# A minibinder around a phenylalanine

A phenylalanine on a target helix sits in the middle of this binding site, with the rest of that helix on one side and a strand and loops on the other. It belongs to a formamidopyrimidine-DNA glycosylase catalytic domain-containing protein from Amniota, and the sequence shown may be just one domain. The binder has 72 residues.

Target: MPEGPELHLASQFVNEACRALVFGGCVEKSSVSRNPEVPFESSAYRISASARGKELRLILSPLPGAQPPQEPLALVFRFGMSGSFQLVPREELPRHAHLRFYTAPSGPRLALCFVDIRRFGRWDLGGKWQPGRGPCVLQEYQQFR

Starting binder: QVIAGKYIDSQGRSMSYKLFRKKSEDGLSYVIRFENGESEDIKAKNFKELELKIKFSLRLAIAKEIIKKQLQ

Predicted complex (target, then binder):
Amino acid sequence: MPEGPELHLASQFVNEACRALVFGGCVEKSSVSRNPEVPFESSAYRISASARGKELRLILSPLPGAQPPQEPLALVFRFGMSGSFQLVPREELPRHAHLRFYTAPSGPRLALCFVDIRRFGRWDLGGKWQPGRGPCVLQEYQQFR
Amino acid sequence: QVIAGKYIDSQGRSMSYKLFRKKSEDGLSYVIRFENGESEDIKAKNFKELELKIKFSLRLAIAKEIIKKQLQ
């Protein structure tokens, strides 16, 4: 099971791999996943990540002028034993890619995928979670390794 | 001392590498050199952390090669 150091490295992976990428369109869920649909659409947005405790938070941030107008959306992931993020060519989706974020047409044709062979992983639409608040904040202060 | 290896991810994509031990007063210090000639310093407190950091670096190197191929 991923723990604090593994989740921080996973967030670093997302941030580093996606740093120069612009994403676009809808967020696509596999038909077999029972996790929620992600009601987000933007012609251009960026993805960033942070880790807190046993959770990884993705932030989907529309670029200025992107359509339709959309507020940033947070997604909170709890990894199961087999959950991970991968970046792949759009035409080569991994088996068990249950949530998929596609790059915008103007750039390289890639997908950031949440891959979860066992489907034990969960994601939820992030409400008002913010670093430094509530009991989950303890994990940020407890990044003692 | 040199350790050679090949990392294969769950999609069958691979990255060959070499690890070079560096002198360190505390913990473990290595240079990882990827098959494309790029290198990176890795420091870890223990072998468990080292393994995690090596895997992270290899996964990121594969992702960067994928991006590079798409831009060609």

Every structure here is predicted, and every binding outcome is computed from those structures rather than measured.

That phenylalanine is target F13. The binder lays a helix across it, making contacts from L52 to L71, while binder S10, Q11 and R13 reach toward target Q86, P94 and E92. Replacements are always in the binder, and each mutant is made from the running best, initially the starting design.

## The helix and the neighboring loop

Binder L52 touches target E6, K53 grazes target L9, L60 rests on target F13, E16 and A17, and I67 meets target L87 and L110. Does L52I+K53R+L60V+I67M strengthen the binder's hold? No, predicted binding is far weaker, and the binder cannot be placed reliably. Each replacement looks conservative, but reshaping so much of one face may spoil its fit.

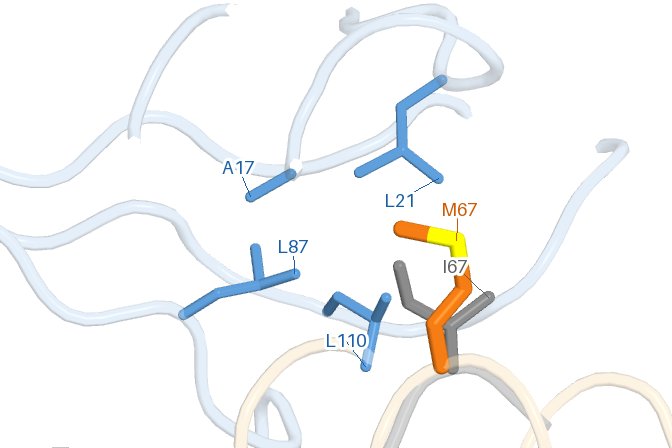
I67M is shown near L21, L87 and L110, with the old side chain gray, the new one orange and these target residues blue. Dashes in these pictures mark polar contacts in a single prediction; the text goes by what most predictions agree on, which may be fewer bonds.

Binder Q11 lies against target P94, R13 forms a salt bridge with target E92, K45 has no steady partner, and L52 touches target E6. What's the verdict on Q11L+R13E+K45E+L52H? Unfavorable: much weaker predicted binding, with no dependable arrangement of the complex. R13E would put like charges together, a plausible contributor that this mutant does not isolate.

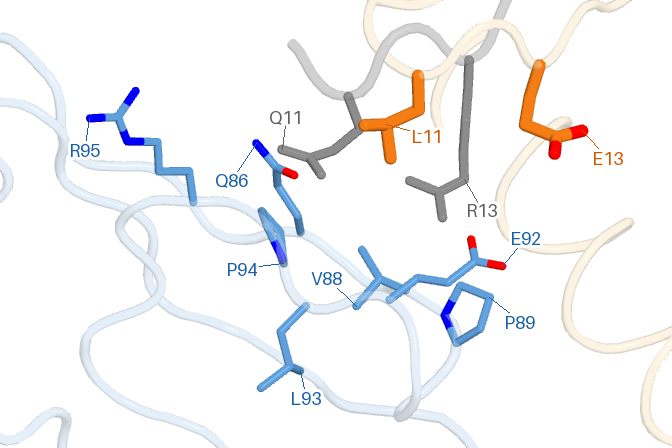
Q11L and R13E are shown near target Q86, E92 and P94.

Binder Q11 touches target P94, while R59 leans on target F13 and hydrogen-bonds to the backbone of target F85. Is it fair to say that Q11N+R59L outperforms the running best? Yes, it is predicted to bind better, and both replacements carry forward. N11 keeps its contact and adds a hydrogen bond to target Q86, while L59 keeps only target F13. Binder K55 gains a salt bridge to target E6, which binder F56 now touches too. The shorter amide may suit the loop, or leucine the aromatic ring, but we cannot divide the credit.

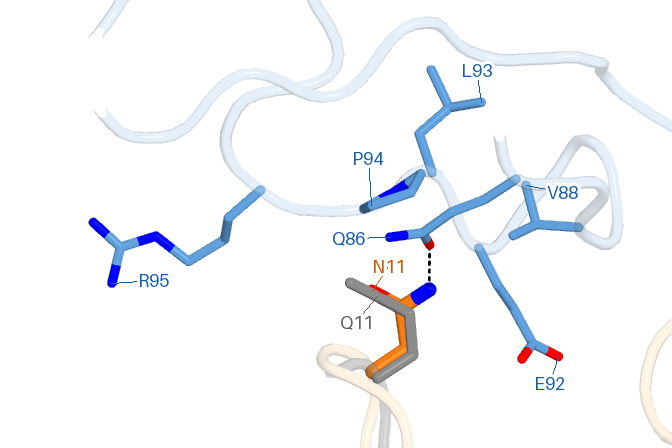
Q11N is shown near target Q86 and P94.

## The surface around target L9

Binder L52 touches target E6, F56 covers target E6, L9, A10 and F13, L59 meets target F13, and L71 meets target P108. Should we prioritize L52V+F56G+L59F+L71H? No, computed binding falls sharply, and the placement becomes uncertain. F56G is a natural suspect, since glycine removes the ring and tends to loosen a helix, though the other replacements may share the blame.

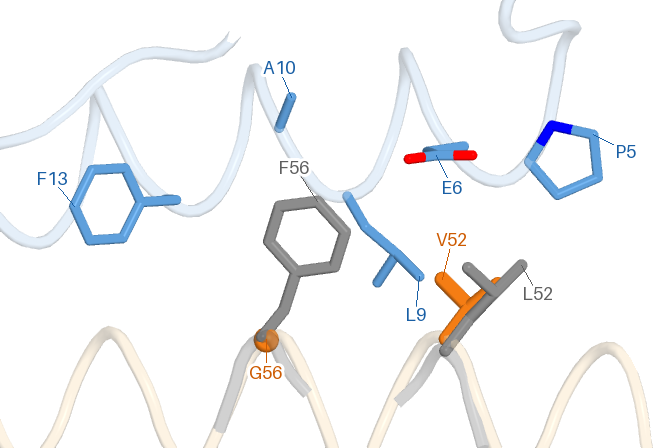
F56G and L52V are shown near target E6, L9, A10 and F13, with the mutant laid onto the earlier design's pose.

Now take binder F56 alone, on target E6, L9, A10 and F13. In which bin does F56Y belong: stronger, weaker or unchanged? Weaker, by prediction. Tyrosine hydrogen-bonds to target E6 and keeps the other contacts except F13. Perhaps the new bond does not repay the cost of taking polar groups out of water.

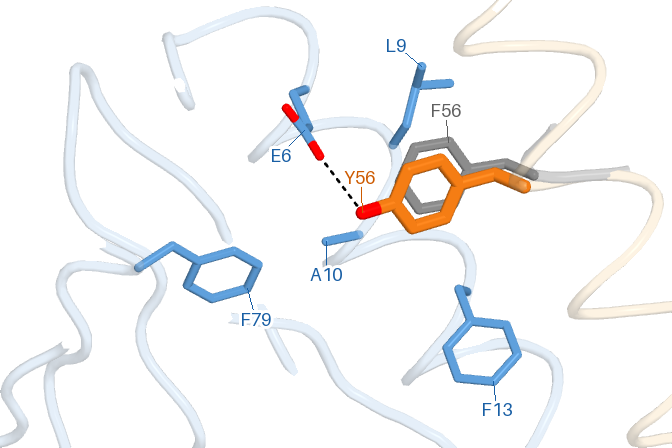
F56Y is shown among target E6, L9, A10 and F13.

Binder K53 rests on target L9, beside the patch that binder F56 covers. Would K53M+F56M bind more weakly than the running best, or more strongly? Much more weakly, the prediction says. Both methionines touch target L9, but M56 misses target E6, A10 and F13. A flexible chain probably covers this surface less well than a broad ring.

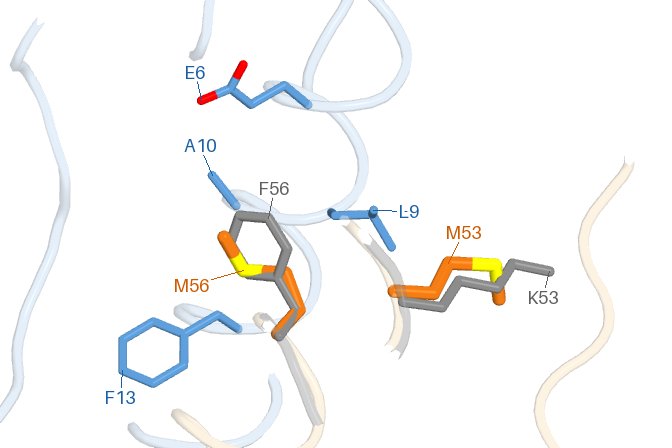
F56M and K53M are shown near target E6, L9, A10 and F13.

## From target F13 to P108

Binder S10 hydrogen-bonds to target Q86, L52 touches target E6, A63 sits against target F13 and L87, and Q70 against target P108 and L110. Does S10Q+L52V+A63I+Q70Y tighten the hold? No, modelled binding is far weaker, with no trustworthy placement to inspect. Crowding from the larger side chains is one possible cause.

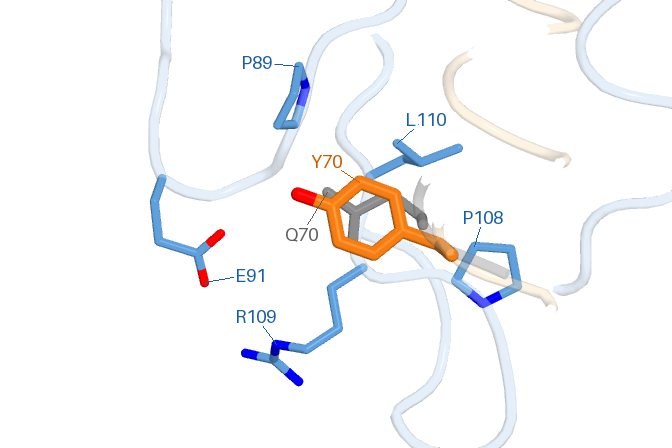
Q70Y is shown near target P89, P108 and L110.

Stay with binder Q70 on target P108 and L110. What's the verdict on Q70A? Favorable: predicted binding is stronger, and A70 joins the running best. Alanine touches the same residues, so the contacts alone do not explain the gain. It favors helices, and it may also spare this nonpolar patch an awkward polar amide.

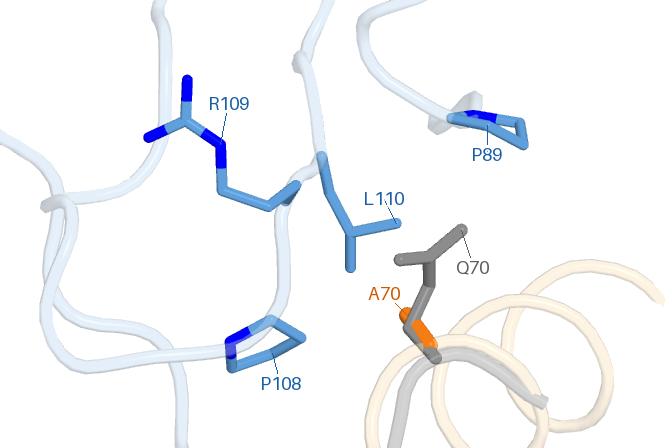
Q70A is shown beside target P108 and L110.

Binder L59 lies against target F13. Can we say that L59P outperforms the running best? No, it is predicted to underperform by a wide margin. The proline only grazes target F13, the binder shifts, and binder K53 leaves target L9. Proline lacks the backbone hydrogen that a helix needs, so distortion is the likely cause.

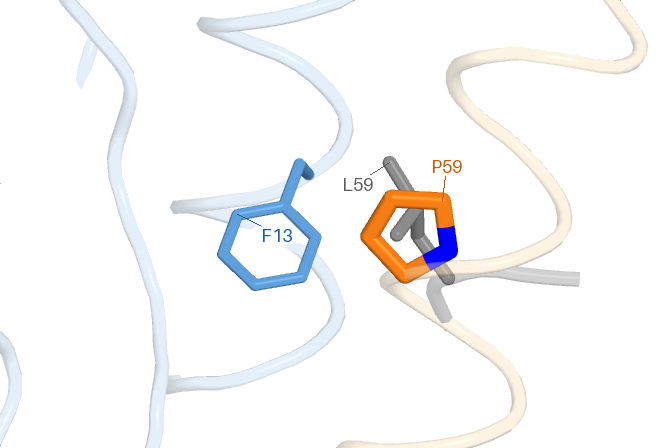
L59P is shown beside target F13.

Binder A63 nestles against target F13 and L87, and L71 touches target P108. Should A63L+L71M go high on our list? No, expected binding drops steeply. M71 keeps its partner and L63 adds target E16 and A17, but binder K53 loses target L9, and binder K55 and F56 lose target E6. The leucine may act as a wedge, gaining contacts locally while lifting the helix elsewhere.

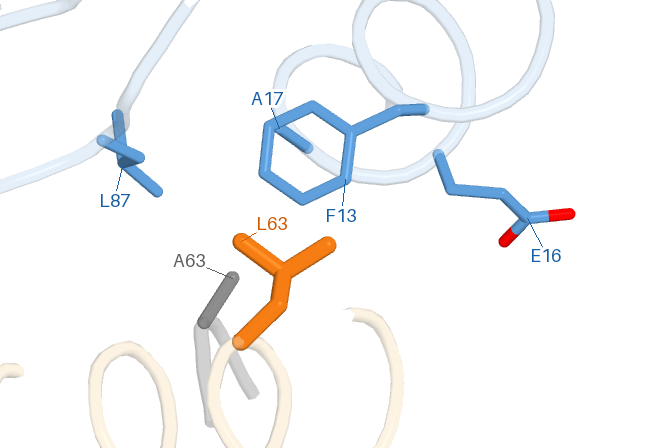
A63L is shown among target F13, E16, A17 and L87.

## The helix face and its flanks

Binder S10 hydrogen-bonds to target Q86, and F56 spans target E6, L9, A10 and F13. Where does S10A+F56Y go: stronger, weaker or unchanged? Weaker, as computed. A10 of the binder only brushes target Q86, while Y56 keeps the ring's contacts and hydrogen-bonds to target E6. Losing the serine's bond may hurt, but F56Y alone is already unfavorable, so we cannot be sure.

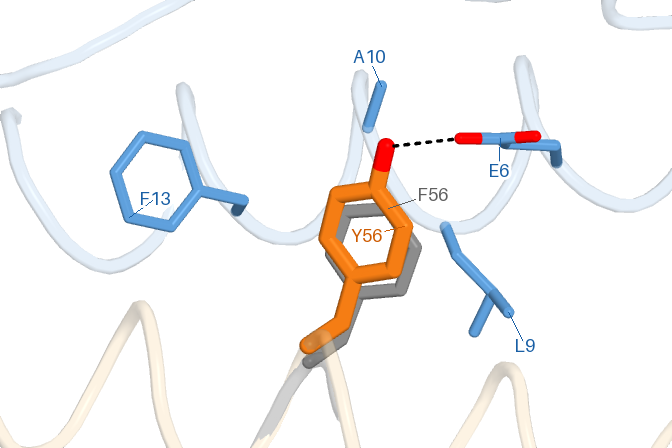
F56Y is shown with target E6, L9, A10 and F13.

Binder L59 meets target F13, and I67 lies on target L87 and L110. Would L59Y+I67E be the weaker binder or the stronger? Far weaker, by prediction, and no reliable complex emerges. A charge between leucines is probably costly, and tyrosine may be too bulky beside target F13.

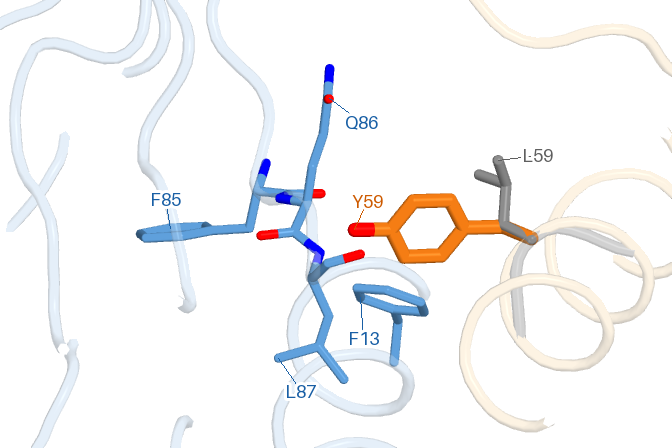
L59Y is shown near target F13, F85 and L87, with the mutant laid onto the earlier design's pose.

Binder A70 touches target P108 and L110, and L71 shares that proline. Does A70L+L71I strengthen the grip? No, predicted binding is much weaker. Both positions keep their partners, and L70 even adds target P89, so the contacts do not explain the loss. Extra bulk at 70, or isoleucine's branching near the backbone, might strain the end of the helix.

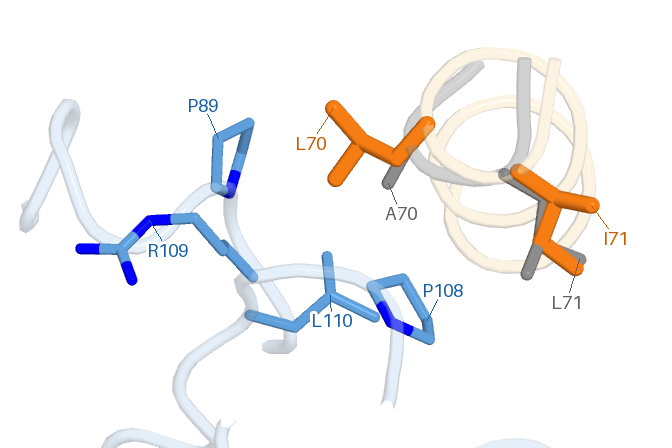
A70L and L71I are shown near target P89, P108 and L110.

Binder E40, on a strand, and K64, on the helix, have no steady target partner. Binder F56 covers target E6, L9, A10 and F13, and L59 meets target F13. What's the verdict on E40R+F56Y+L59M+K64L? Favorable: modelled binding is stronger, and all four replacements carry forward. R40 forms a salt bridge with target E16, Y56 touches just target L9 and A10, M59 keeps target F13, and L64 makes no lasting contact. Removing a negative charge near target E16 may help, as may methionine's flexibility, but nothing is isolated. Tyrosine, unfavorable on its own earlier, could simply be a passenger.

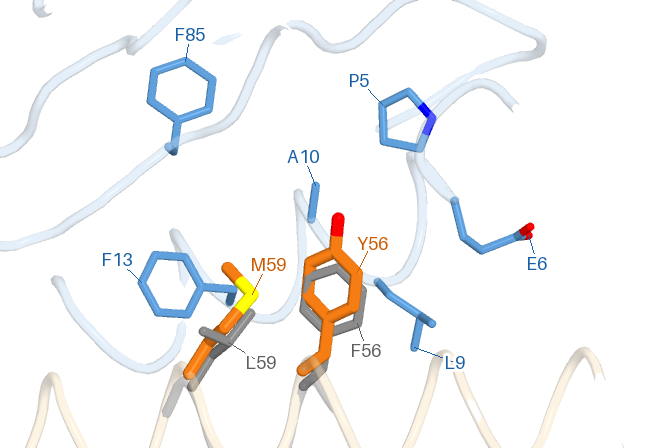
F56Y and L59M are shown near target L9, A10 and F13.

## Along the target helix from L9 to E16

Binder L60 rests on target F13, E16 and A17. Is it fair to say that L60D outperforms the running best? No, it is predicted to underperform. Aspartate scarcely reaches target F13, and binder I67 loses target L110. A short, negative side chain probably suits neither the aromatic ring nor the neighboring glutamate.

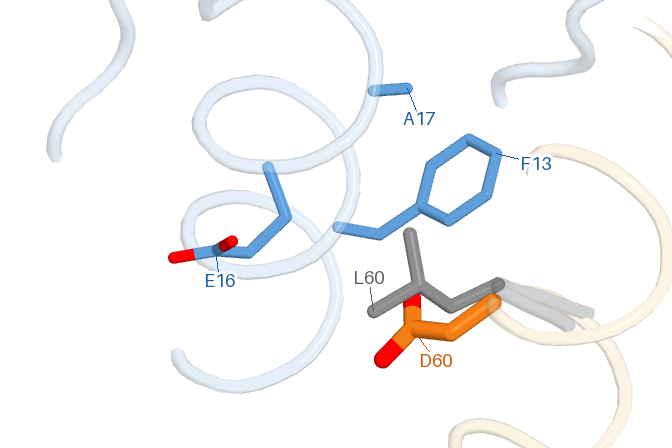
L60D is shown near target F13, E16 and A17.

Binder K53 touches target L9, and Y56 touches target L9 and A10. Should we prioritize K53Y+Y56I? No, computed binding falls. Both new side chains reach only target L9. A ring at binder position 53 apparently cannot stand in for one at 56.

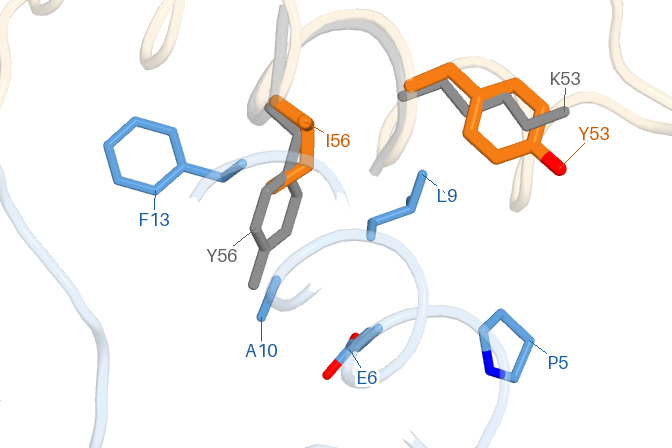
Y56I and K53Y are shown near target L9, A10 and F13.

Binder K53 leans on target L9, while its neighbor I54 has no steady partner on the target. Which bin takes K53V+I54V: stronger, weaker or unchanged? About unchanged in the prediction, so the running best stays. V53 still touches target L9, and V54 remains out of contact. This suggests that position 53 needs only some nonpolar surface, which lysine's stem also supplies.

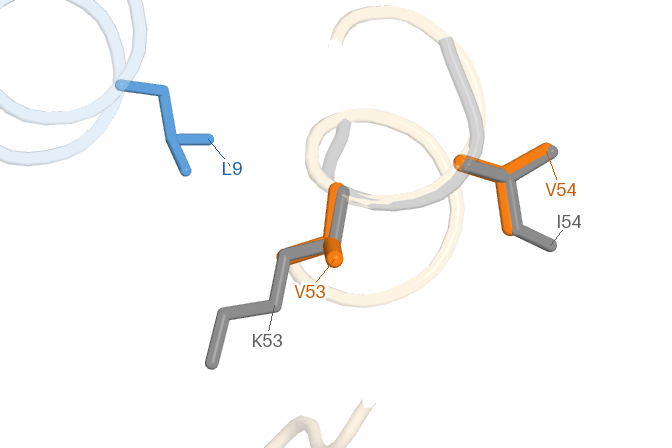
K53V and I54V are shown with target L9.

Binder R40 forms a salt bridge with target E16. Would R40K bind more weakly or more strongly? Probably neither: predicted binding is roughly equal, and R40 stays. Lysine keeps the charge but makes no steady contact, so the bridge itself seems to contribute little.

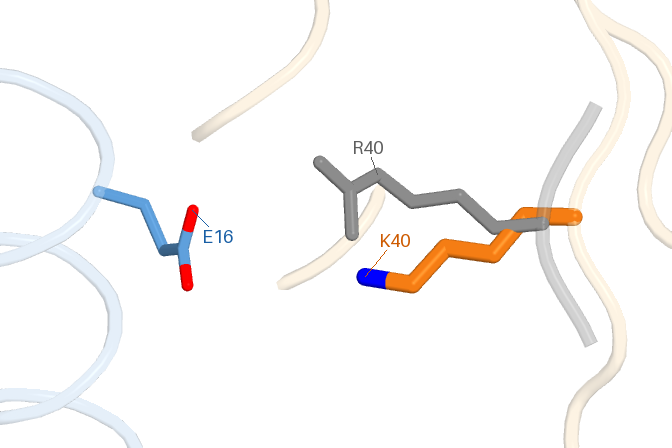
R40K is shown near target E16.

Consider that same bridge from binder R40 to target E16. Does R40W strengthen the hold? No, modelled binding stays about where it is, and the running best stands. Tryptophan has neither the charge nor a lasting target contact. If position 40 contributes to the earlier gain, losing glutamate is a likelier reason than gaining arginine.

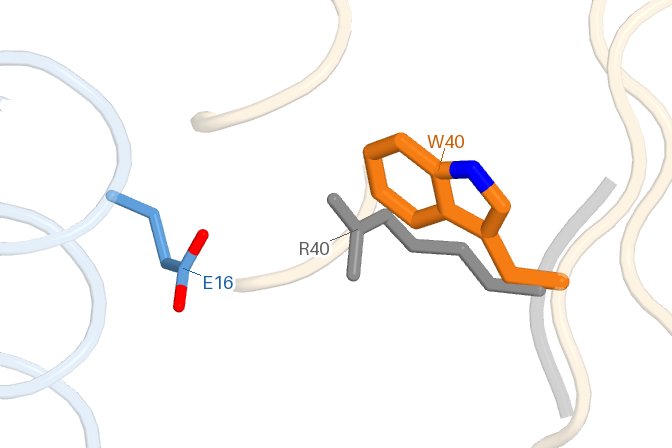
R40W is shown near target E16.

## The whole interface

The overall best carries Q11N+E40R+F56Y+R59M+K64L+Q70A, with position 59 passing through leucine on the way. Its interface is confidently modelled, and it is predicted to bind far better than the start.

Final binder: QVIAGKYIDSNGRSMSYKLFRKKSEDGLSYVIRFENGESRDIKAKNFKELELKIKYSLMLAIALEIIKKALQ

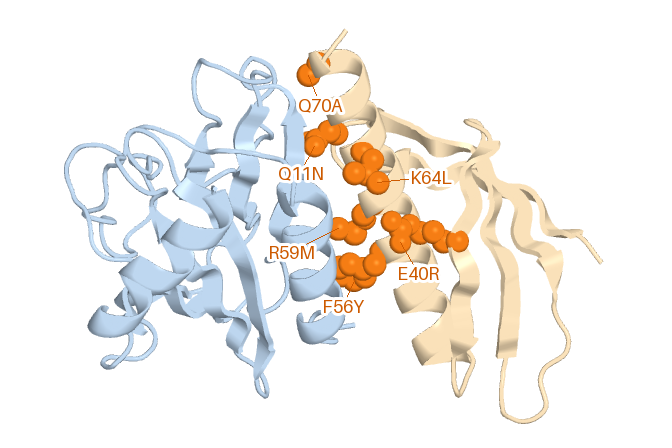
The final complex shows the target in pale blue and the binder in pale orange, with side chains that differ from the start as orange spheres.

So what does this target want? The predictions favor a largely nonpolar helix face running from target L9 across F13 to L87 and L110. At binder position 56 they favor an aromatic ring, with phenylalanine ahead of tyrosine in the only direct comparison. Against target F13 they favor leucine or methionine at binder 59 and leucine at 60. Alanine is preferred at 70, while the support for alanine at 63, isoleucine at 67 and leucine at 52 and 71 comes only from combined replacements.

At the edge, the favored designs keep polar partners: binder S10 and N11 for target Q86, and binder R13 for target E92. Binder positions 40 and 53 allow some freedom. The predictions argue against proline within the helix, negative charge on its contact face, and added bulk at 63 or 70, even when that bulk reaches more of the target.